# Nanobody variants against a bacterial lactoylglutathione lyase family enzyme

The target is a bacterial catechol 2,3-dioxygenase-like enzyme of the lactoylglutathione lyase family.

Target sequence: MIDHIGLTVADYARSRDFYARALEPLGYRMVMEVTLEETGGHYQGAGFGDRKPYFWIGSGGDGKAPTTPMHVAFVAQRRAAVDAFHAAALAAGARDNGAPGLRPEYHADYYGAFVIDPDGHNIEAVCHLPEDASR

Starting nanobody, numbered sequentially along the chain: EVQLVESGGGQVETGGSLRLSCQASGSVSSIMFLAWFRQRPGKEREFVATIFVSDGATTYGSSVKGRFTISRDNAKSTVYLQMNSLKPEDTAVYYCYAVSWHNKSWGQGTQVTVSS

Modelled complex:
């Protein structure tokens, strides 16, 4: 189990607002924020999670480049949360990269949705439960 | 959780030097960065210096750059603030601050008084 992950983003304010909206249907909130004032202008960041921050975004000072595009998948407890994630992410400005639906090539109950975030990352929500169990 | 205890404060004349220490304990392996802040009389708490654990990068507030140096001893989980060329305007309570992956922690503060 990954405890946490952090990404460097190009536009902190945009990415913070994007992830606050996109991850809300999955039960994530911004639970920590590190401001430029706290670091003398070197870094700012946001940690998203439920009890603790599991997913961090940040913008380093001194021209640090954003993280090279990568793939991150969040586990959803219900198929409806996958649908809501996709809708919320698109409404927050993501590019569609795969509508919610079954992916039987992975396994019979794999229900996933994909978006491209502001920095080009492929962000997925996936529910592994059968439809009846995922209600 | 991280606990922080500062020491090394005291009274010094203008132009003097002091070295502050901050001992970190608890979940120290999870610390992202440590910093020093200060609160001057009648002012809000202000940034002094930061050191990042991952790459050792440091930053300084403009009023202390060139005079103060932040450093860290990994083996002892201790952060230092070397304060040189002290001025009366450096009189403040100095706070150690740590941000880890799951919480933020402040020390109790240590008084620095710079007399004329």
């Amino acid at each position: 189990m990954i405890d946490h992950i952090g990404l460097t983003v190009a536009d902190y304010a945009r990415s913070r607002d994007f992830y606050a909206r996109a991850l809300e249907p999955l039960g994530y909130r911004m639970v920590m924020e590190v401001t430029l004032e706290e670091t003398g202008g070197h870094y700012q960041g946001a940690g998203f999670g439920d009890r603790k921050p599991y997913f961090w975004i940040g913008s380093g000072g001194d021209g640090k480049a954003p993280t090279t595009p990568m793939h991150v998948a969040f586990v959803a407890q219900r198929r409806a949360a996958v649908d809501a994630f996709h809708a919320a992410a698109l409404a927050a400005g993501a590019r569609d990269n795969g509508a919610p639906g079954l992916r039987p090539e992975y396994h019979a109950d794999y229900y996933g949705a994909f978006v491209i975030d502001p920095d080009g990352h492929n962000i997925e929500a996936v529910c592994h439960l059968p439809e009846d169990a995922s209600r | 959780e991280v606990q922080l205890v500062e020491s090394g404060g005291g009274q010094v004349e203008t132009g003097g030097s002091l070295r502050l220490s901050c001992q970190a304990s608890g979940s120290v392996s999870s610390i992202m960065f440590l910093a020093w802040f200060r609160q001057r009389p009648g002012k809000e708490r202000e940034f002094v210096a930061t050191i990042f654990v991952s790459d050792g990068a440091t930053t300084y507030g403009s009023s202390v750059k060139g005079r103060f140096t932040i450093s860290r001893d990994n083996a002892k989980s201790t952060v230092y603030l070397q304060m040189n060329s002290l001025k009366p305007e450096d009189t403040a309570v100095y706070y150690c601050y740590a941000v880890s992956w799951h919480n933020k922690s402040w020390g109790q503060g240590t008084q620095v008084t710079v007399s004329s």

All structures and effects on binding described here are computed, not measured.

## D55T + A57V

In the binder's CDR2, Asp55 forms a salt bridge with target Lys64, and Ala57 grazes target His42. How do threonine and valine compare?

Prediction: The modelled interaction gets stronger, making this variant the incumbent, or best design so far. Thr55 hydrogen-bonds to the backbone of target Asp62 and rests against Gly63, while Val57 leans on Asp62. A closer fit to this loop, with less negative charge near Asp62, may outweigh the lost salt bridge.

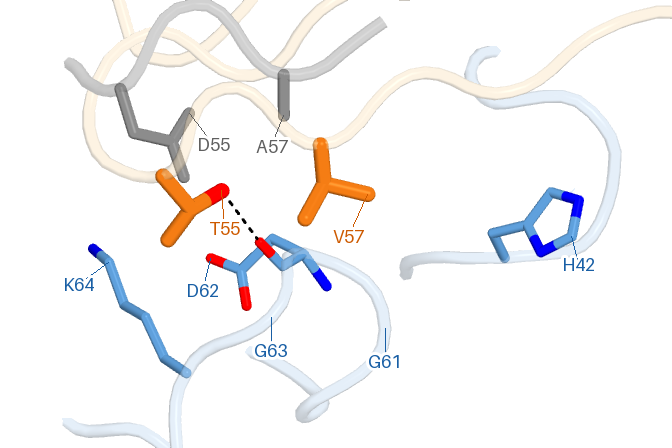
D55T + A57V beside target His42 and the loop from Gly61 to Lys64, with old side chains gray, new ones orange and target residues blue. These views use one predicted model apiece and draw its polar contacts as dashes; the text goes by what most predictions agree on, which may be fewer bonds.

## T55Q + H102Y + N103W

Binder Thr55 holds target Asp62 and Gly63. In CDR3, His102 lightly contacts target Asp3, His4, Met32, Lys52 and Pro53, and Asn103 skims Met32. What do larger side chains do?

Prediction: Predicted affinity is about unchanged, and the incumbent stays. Gln55 loses the backbone hydrogen bond, Tyr102 lies against target Pro53, and Trp103 remains peripheral. A loss in CDR2 may cancel a gain in CDR3.

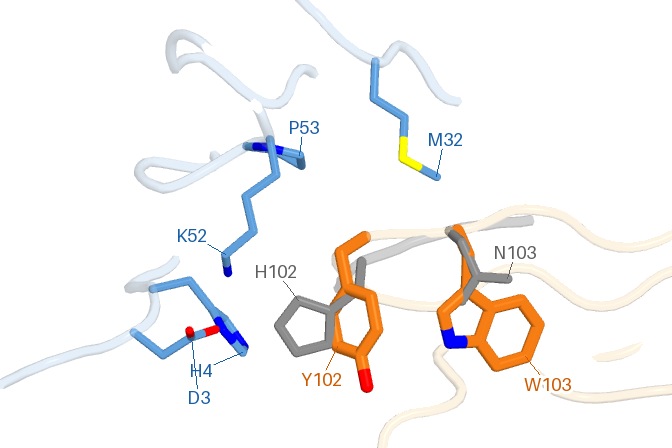
H102Y + N103W with target Asp3, His4, Met32, Lys52 and Pro53.

## F52Y + Y97R

Binder Phe52 in CDR2 nestles against target Thr39, Tyr43 and Asp62. Tyr97 in CDR3 lies against target Glu38 and hydrogen-bonds to it. What follows from adding a hydroxyl and a positive charge?

Prediction: The pair is predicted to impair binding severely and is dropped. The binder cannot be placed reliably, so no new contacts explain the result. One possibility is that the hydroxyl crowds a snug site.

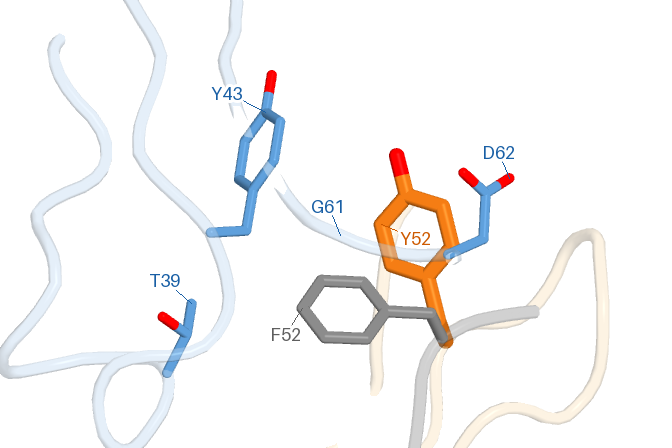
F52Y with target Thr39, Tyr43, Gly61 and Asp62.

## T59Q + Y97R

Binder Thr59 in CDR2 hydrogen-bonds to the backbone of target Thr39 and contacts His42, while Tyr97 engages target Glu38. How does arginine fare alongside glutamine?

Prediction: Predicted affinity falls, and the incumbent stays. Arg97 forms a salt bridge with Glu38 but loses the ring's packing; Gln59 keeps His42 but loses the hydrogen bond. Either loss could matter. Since Arg97 permits a defined complex here, F52Y probably contributes to the previous, larger drop.

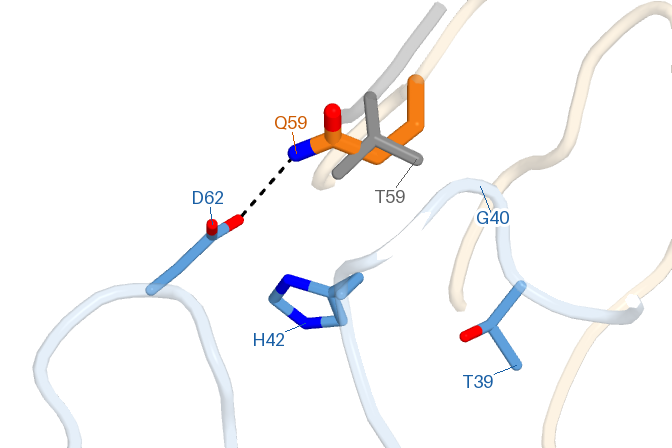
T59Q with target Thr39, Gly40, His42 and Asp62.

## S54E + H102Y

Binder Ser54 in CDR2 only brushes target Lys64, and His102 sits loosely near target Asp3, His4 and Lys52. What happens with glutamate and tyrosine?

Prediction: These mutations are predicted to improve binding, and both carry forward. Glu54 forms a salt bridge with Lys64. Tyr102 hydrogen-bonds to Asp3 and His4 and lies against Lys52. Both apparently turn glancing contacts into specific ones, though H102Y brings no net gain with its earlier partners.

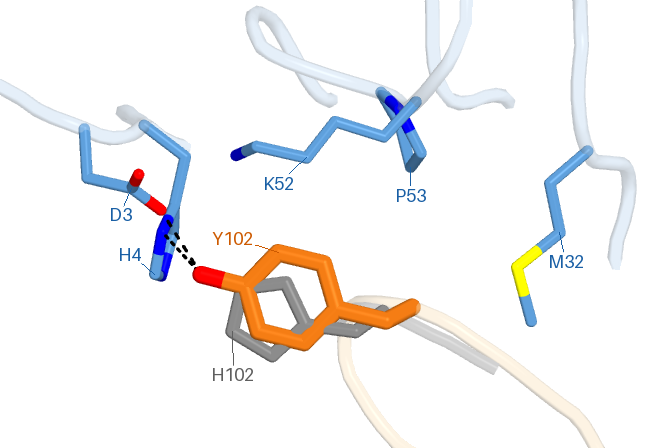
H102Y among target Asp3, His4, Met32, Lys52 and Pro53.

## M32R + Y97F + S100T

The binder's Met32, in CDR1, rests on target Tyr43. Binder Tyr97 hydrogen-bonds to target Glu38, and Ser100 in CDR3 grazes target Met32 and Trp56. What is the combined effect?

Prediction: Predicted affinity rises, giving a new incumbent. Arg32 hydrogen-bonds to Tyr43 and lies against Trp56, whose aromatic ring suits arginine's flat, charged tip. Phe97 still packs against Glu38, suggesting that the hydroxyl is dispensable, and Thr100 remains marginal. Arg32 is a plausible contributor, but its effect is not isolated.

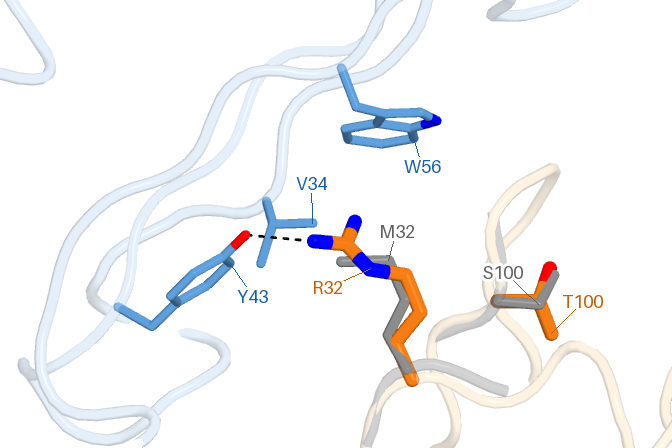
M32R + S100T with target Val34, Tyr43 and Trp56.

## L34T + V53A

Neither binder Leu34 in CDR1 nor Val53 in CDR2 makes lasting contact with the target. Does shrinking them matter?

Prediction: The modelled interaction holds roughly steady, and the incumbent remains. The replacements also make no lasting contact, which probably explains the tolerance.

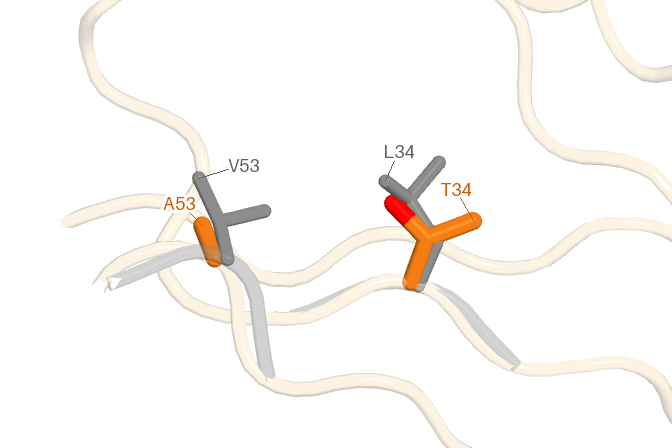
L34T + V53A, with no target residue near enough to draw.

## R32K + T55S

Binder Arg32 engages target Tyr43 and Trp56. Thr55 hydrogen-bonds to the backbone of target Asp62 and fits against Asp62 and Gly63. How do their close chemical relatives perform?

Prediction: The modelled interaction gets weaker, so neither is kept. Lys32 only skims the aromatic residues, while Ser55 keeps the hydrogen bond but loses the packing. Charge and hydroxyl survive, so arginine's shape, threonine's methyl group or both likely matter.

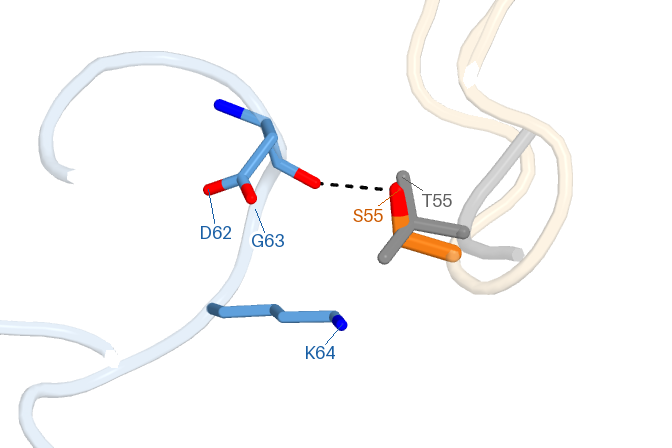
T55S beside target Asp62, Gly63 and Lys64.

## F33H + E54M

Binder Phe33 in CDR1 sits against target Val34 and Thr39, and Glu54 pairs with target Lys64. What do histidine and methionine change?

Prediction: The changes are predicted to impair binding and are discarded. The smaller, more polar His33 makes only faint contacts, and Met54 makes no steady ones. Binder Thr55 and Val57 also release target Asp62. Poorer hydrophobic packing and the missing salt bridge may both contribute.

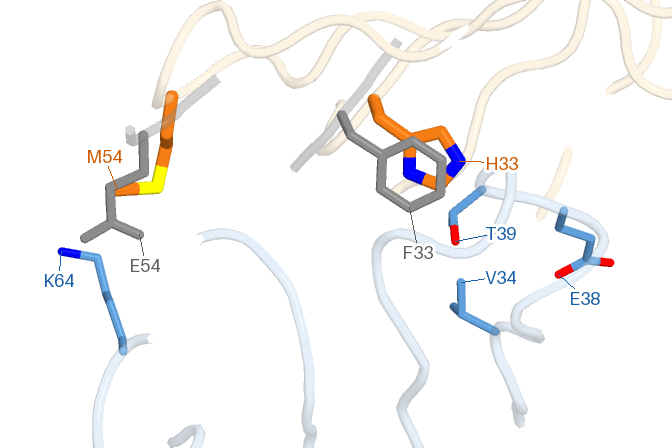
F33H + E54M with target Val34, Glu38, Thr39 and Lys64.

## F33R + T100V

Binder Phe33 covers target Val34 and Thr39, while Thr100 just reaches target Met32 and Trp56. How does the interface respond to arginine and valine?

Prediction: Predicted affinity falls sharply, and the incumbent stands. No reliable binding arrangement emerges, so contacts offer no explanation. Placing a charge against a largely nonpolar patch seems the likelier cause, though T100V cannot be excluded.

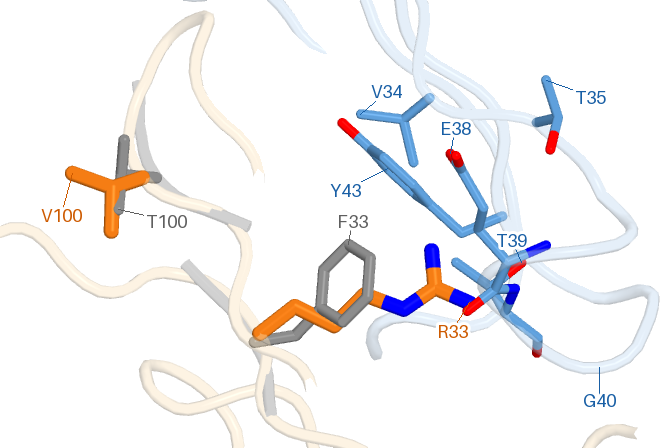
F33R + T100V laid onto the incumbent's pose, with target Val34, Thr35, Glu38, Thr39, Gly40 and Tyr43.

## F52N + T59L + N103L

Binder Phe52 contacts target Thr39, Tyr43 and Asp62. Thr59 now simply rests on target His42, and Asn103 grazes target Met32. What comes of one polar and two hydrophobic replacements?

Prediction: The modelled interaction weakens, and the variant is set aside. Asn52 hydrogen-bonds to Asp62 and touches His42, Leu59 meets target Gly41 and His42, and Leu103 stays peripheral. Binder Arg32 loses target Trp56, and Phe33 loses Val34. Removing the ring may shift the binder, at a cost the new contacts do not repay.

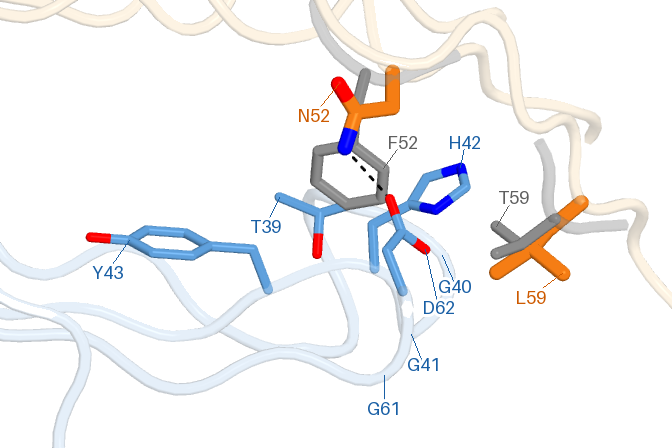
F52N + T59L with target Thr39 through Tyr43, Gly61 and Asp62.

## W101V + K104H

In CDR3, binder Trp101 lies against target His4 and Trp56, and its backbone hydrogen-bonds to Trp56. Lys104 runs along target Met32 and Glu38, hydrogen-bonds to the Glu33 backbone and forms a salt bridge with Glu38. What do valine and histidine do here?

Prediction: The modelled interaction gets much weaker, and both mutations are rejected. The binder has no dependable placement. Valine lacks tryptophan's broad surface, and histidine lacks lysine's reach and steady charge, so either could remove an anchor.

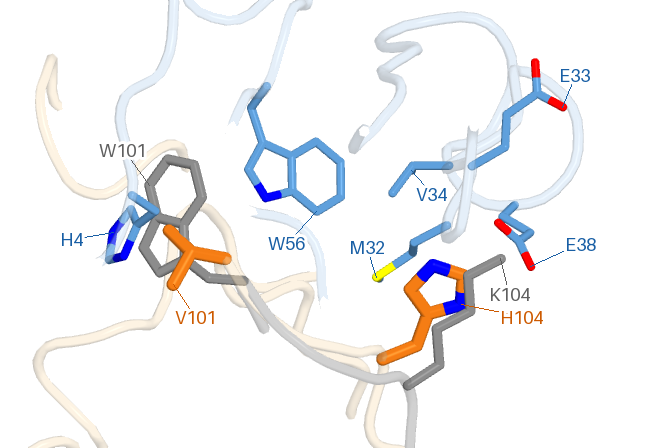
W101V + K104H with target His4, Met32, Glu33, Val34, Glu38 and Trp56.

## F52M + Y102M

Binder Phe52 meets target Thr39, Tyr43 and Asp62. Tyr102 hydrogen-bonds to target Asp3 and His4 and contacts Lys52. How does methionine compare with these rings?

Prediction: Predicted affinity falls, leaving the incumbent in place. Met52 only brushes Tyr43 and Asp62, and binder Thr55 loses its hold on that loop. Met102 packs against target His4, Lys52 and Pro53 without the hydrogen bonds. Hydrophobic bulk alone appears insufficient at one or both positions.

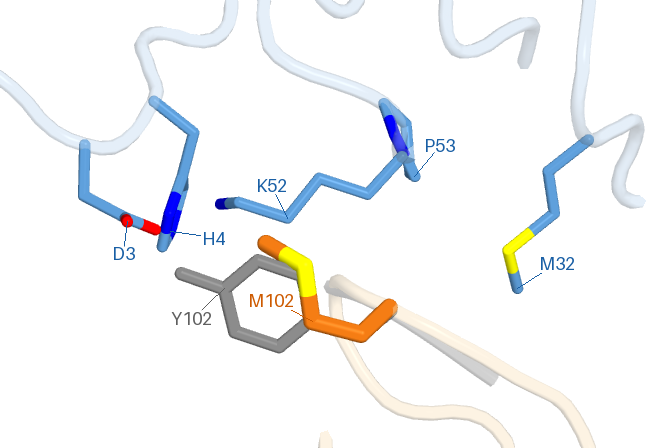
Y102M with target Asp3, His4, Met32, Lys52 and Pro53.

## F52I + E54S

Binder Phe52 sits between target Thr39, Tyr43 and Asp62, and Glu54 pairs with target Lys64. What results from isoleucine and a return to serine?

Prediction: This variant is predicted to impair binding greatly and is not kept. Ile52 contacts target His42 instead, and Ser54 makes no lasting contact. Binder Thr55 loses target Asp62, and Arg32 loses Trp56. Giving up both the ring and the salt bridge probably unseats CDR2.

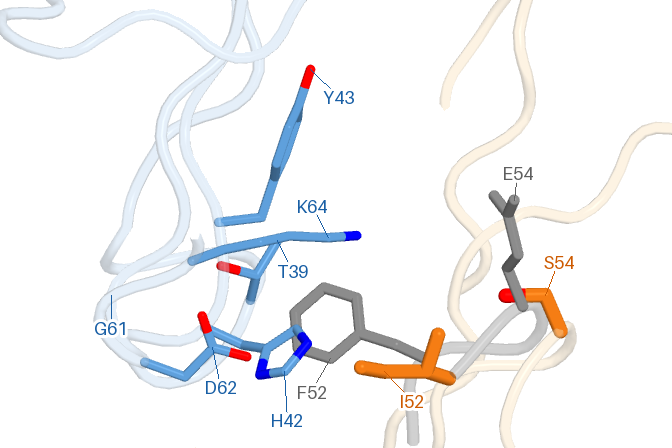
F52I + E54S with target Thr39, His42, Tyr43, Gly61, Asp62 and Lys64.

## F33Y + Y102F + N103L

Binder Phe33 rests on target Val34 and Thr39, Tyr102 hydrogen-bonds to target Asp3 and His4, and Asn103 skims target Met32. What if one ring gains a hydroxyl, the other loses one, and position 103 becomes leucine?

Prediction: Predicted affinity falls steeply, so the incumbent remains. Tyr33 hydrogen-bonds to the Thr39 backbone and contacts target Tyr43 in place of Val34, while binder Phe47 and Phe52 lose Thr39. Phe102 packs against target His4 and Lys52 without the hydrogen bonds, and Leu103 stays marginal. A shifted fit and lost polar contacts may share responsibility.

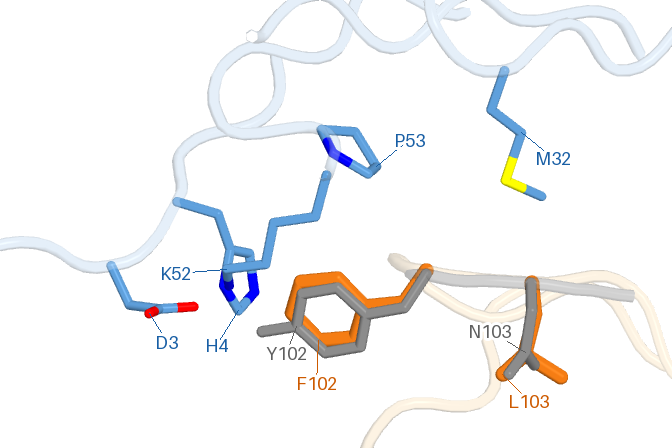
Y102F + N103L with target Asp3, His4, Met32, Lys52 and Pro53.

## The final design

The best design carries M32R + S54E + D55T + A57V + Y97F + S100T + H102Y. Its predicted affinity is far above that of the starting nanobody, with moderate confidence in the modelled interface.

Final sequence: EVQLVESGGGQVETGGSLRLSCQASGSVSSIRFLAWFRQRPGKEREFVATIFVETGVTTYGSSVKGRFTISRDNAKSTVYLQMNSLKPEDTAVYYCFAVTWYNKSWGQGTQVTVSS

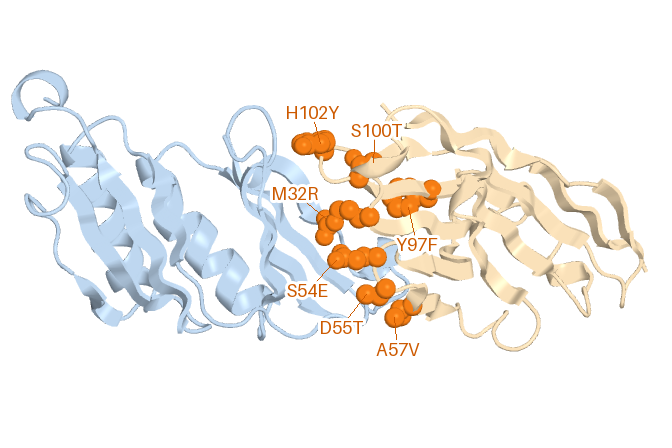
The final complex, with the target pale blue, the binder pale orange and side chains that differ from the start as orange spheres.

## What this target wants

Because mutations come in groups, each position's preference is an inference. The predictions favor phenylalanine at binder positions 33, 52 and 97, around target Val34, Glu38, Thr39 and Tyr43. Framework Phe37 and Phe47 border this patch but are never varied.

In CDR2, they favor acidic Glu54 facing target Lys64, compact, branched Thr55 and Val57 against the Asp62 loop, and Thr59 beside His42. Elsewhere, they favor binder Arg32 against target Tyr43 and Trp56, broad Trp101 against His4 and Trp56, Tyr102 offering a hydroxyl to Asp3 and His4, and long, positive Lys104 reaching Glu38.

The predictions argue against polar or charged replacements for binder Phe33, any tested substitute for Phe52, arginine at 97, and giving up the Glu54 salt bridge or Tyr102 hydrogen bonds. Even conservative swaps can cost packing, and a new hydrogen bond or salt bridge may not repay a lost aromatic fit.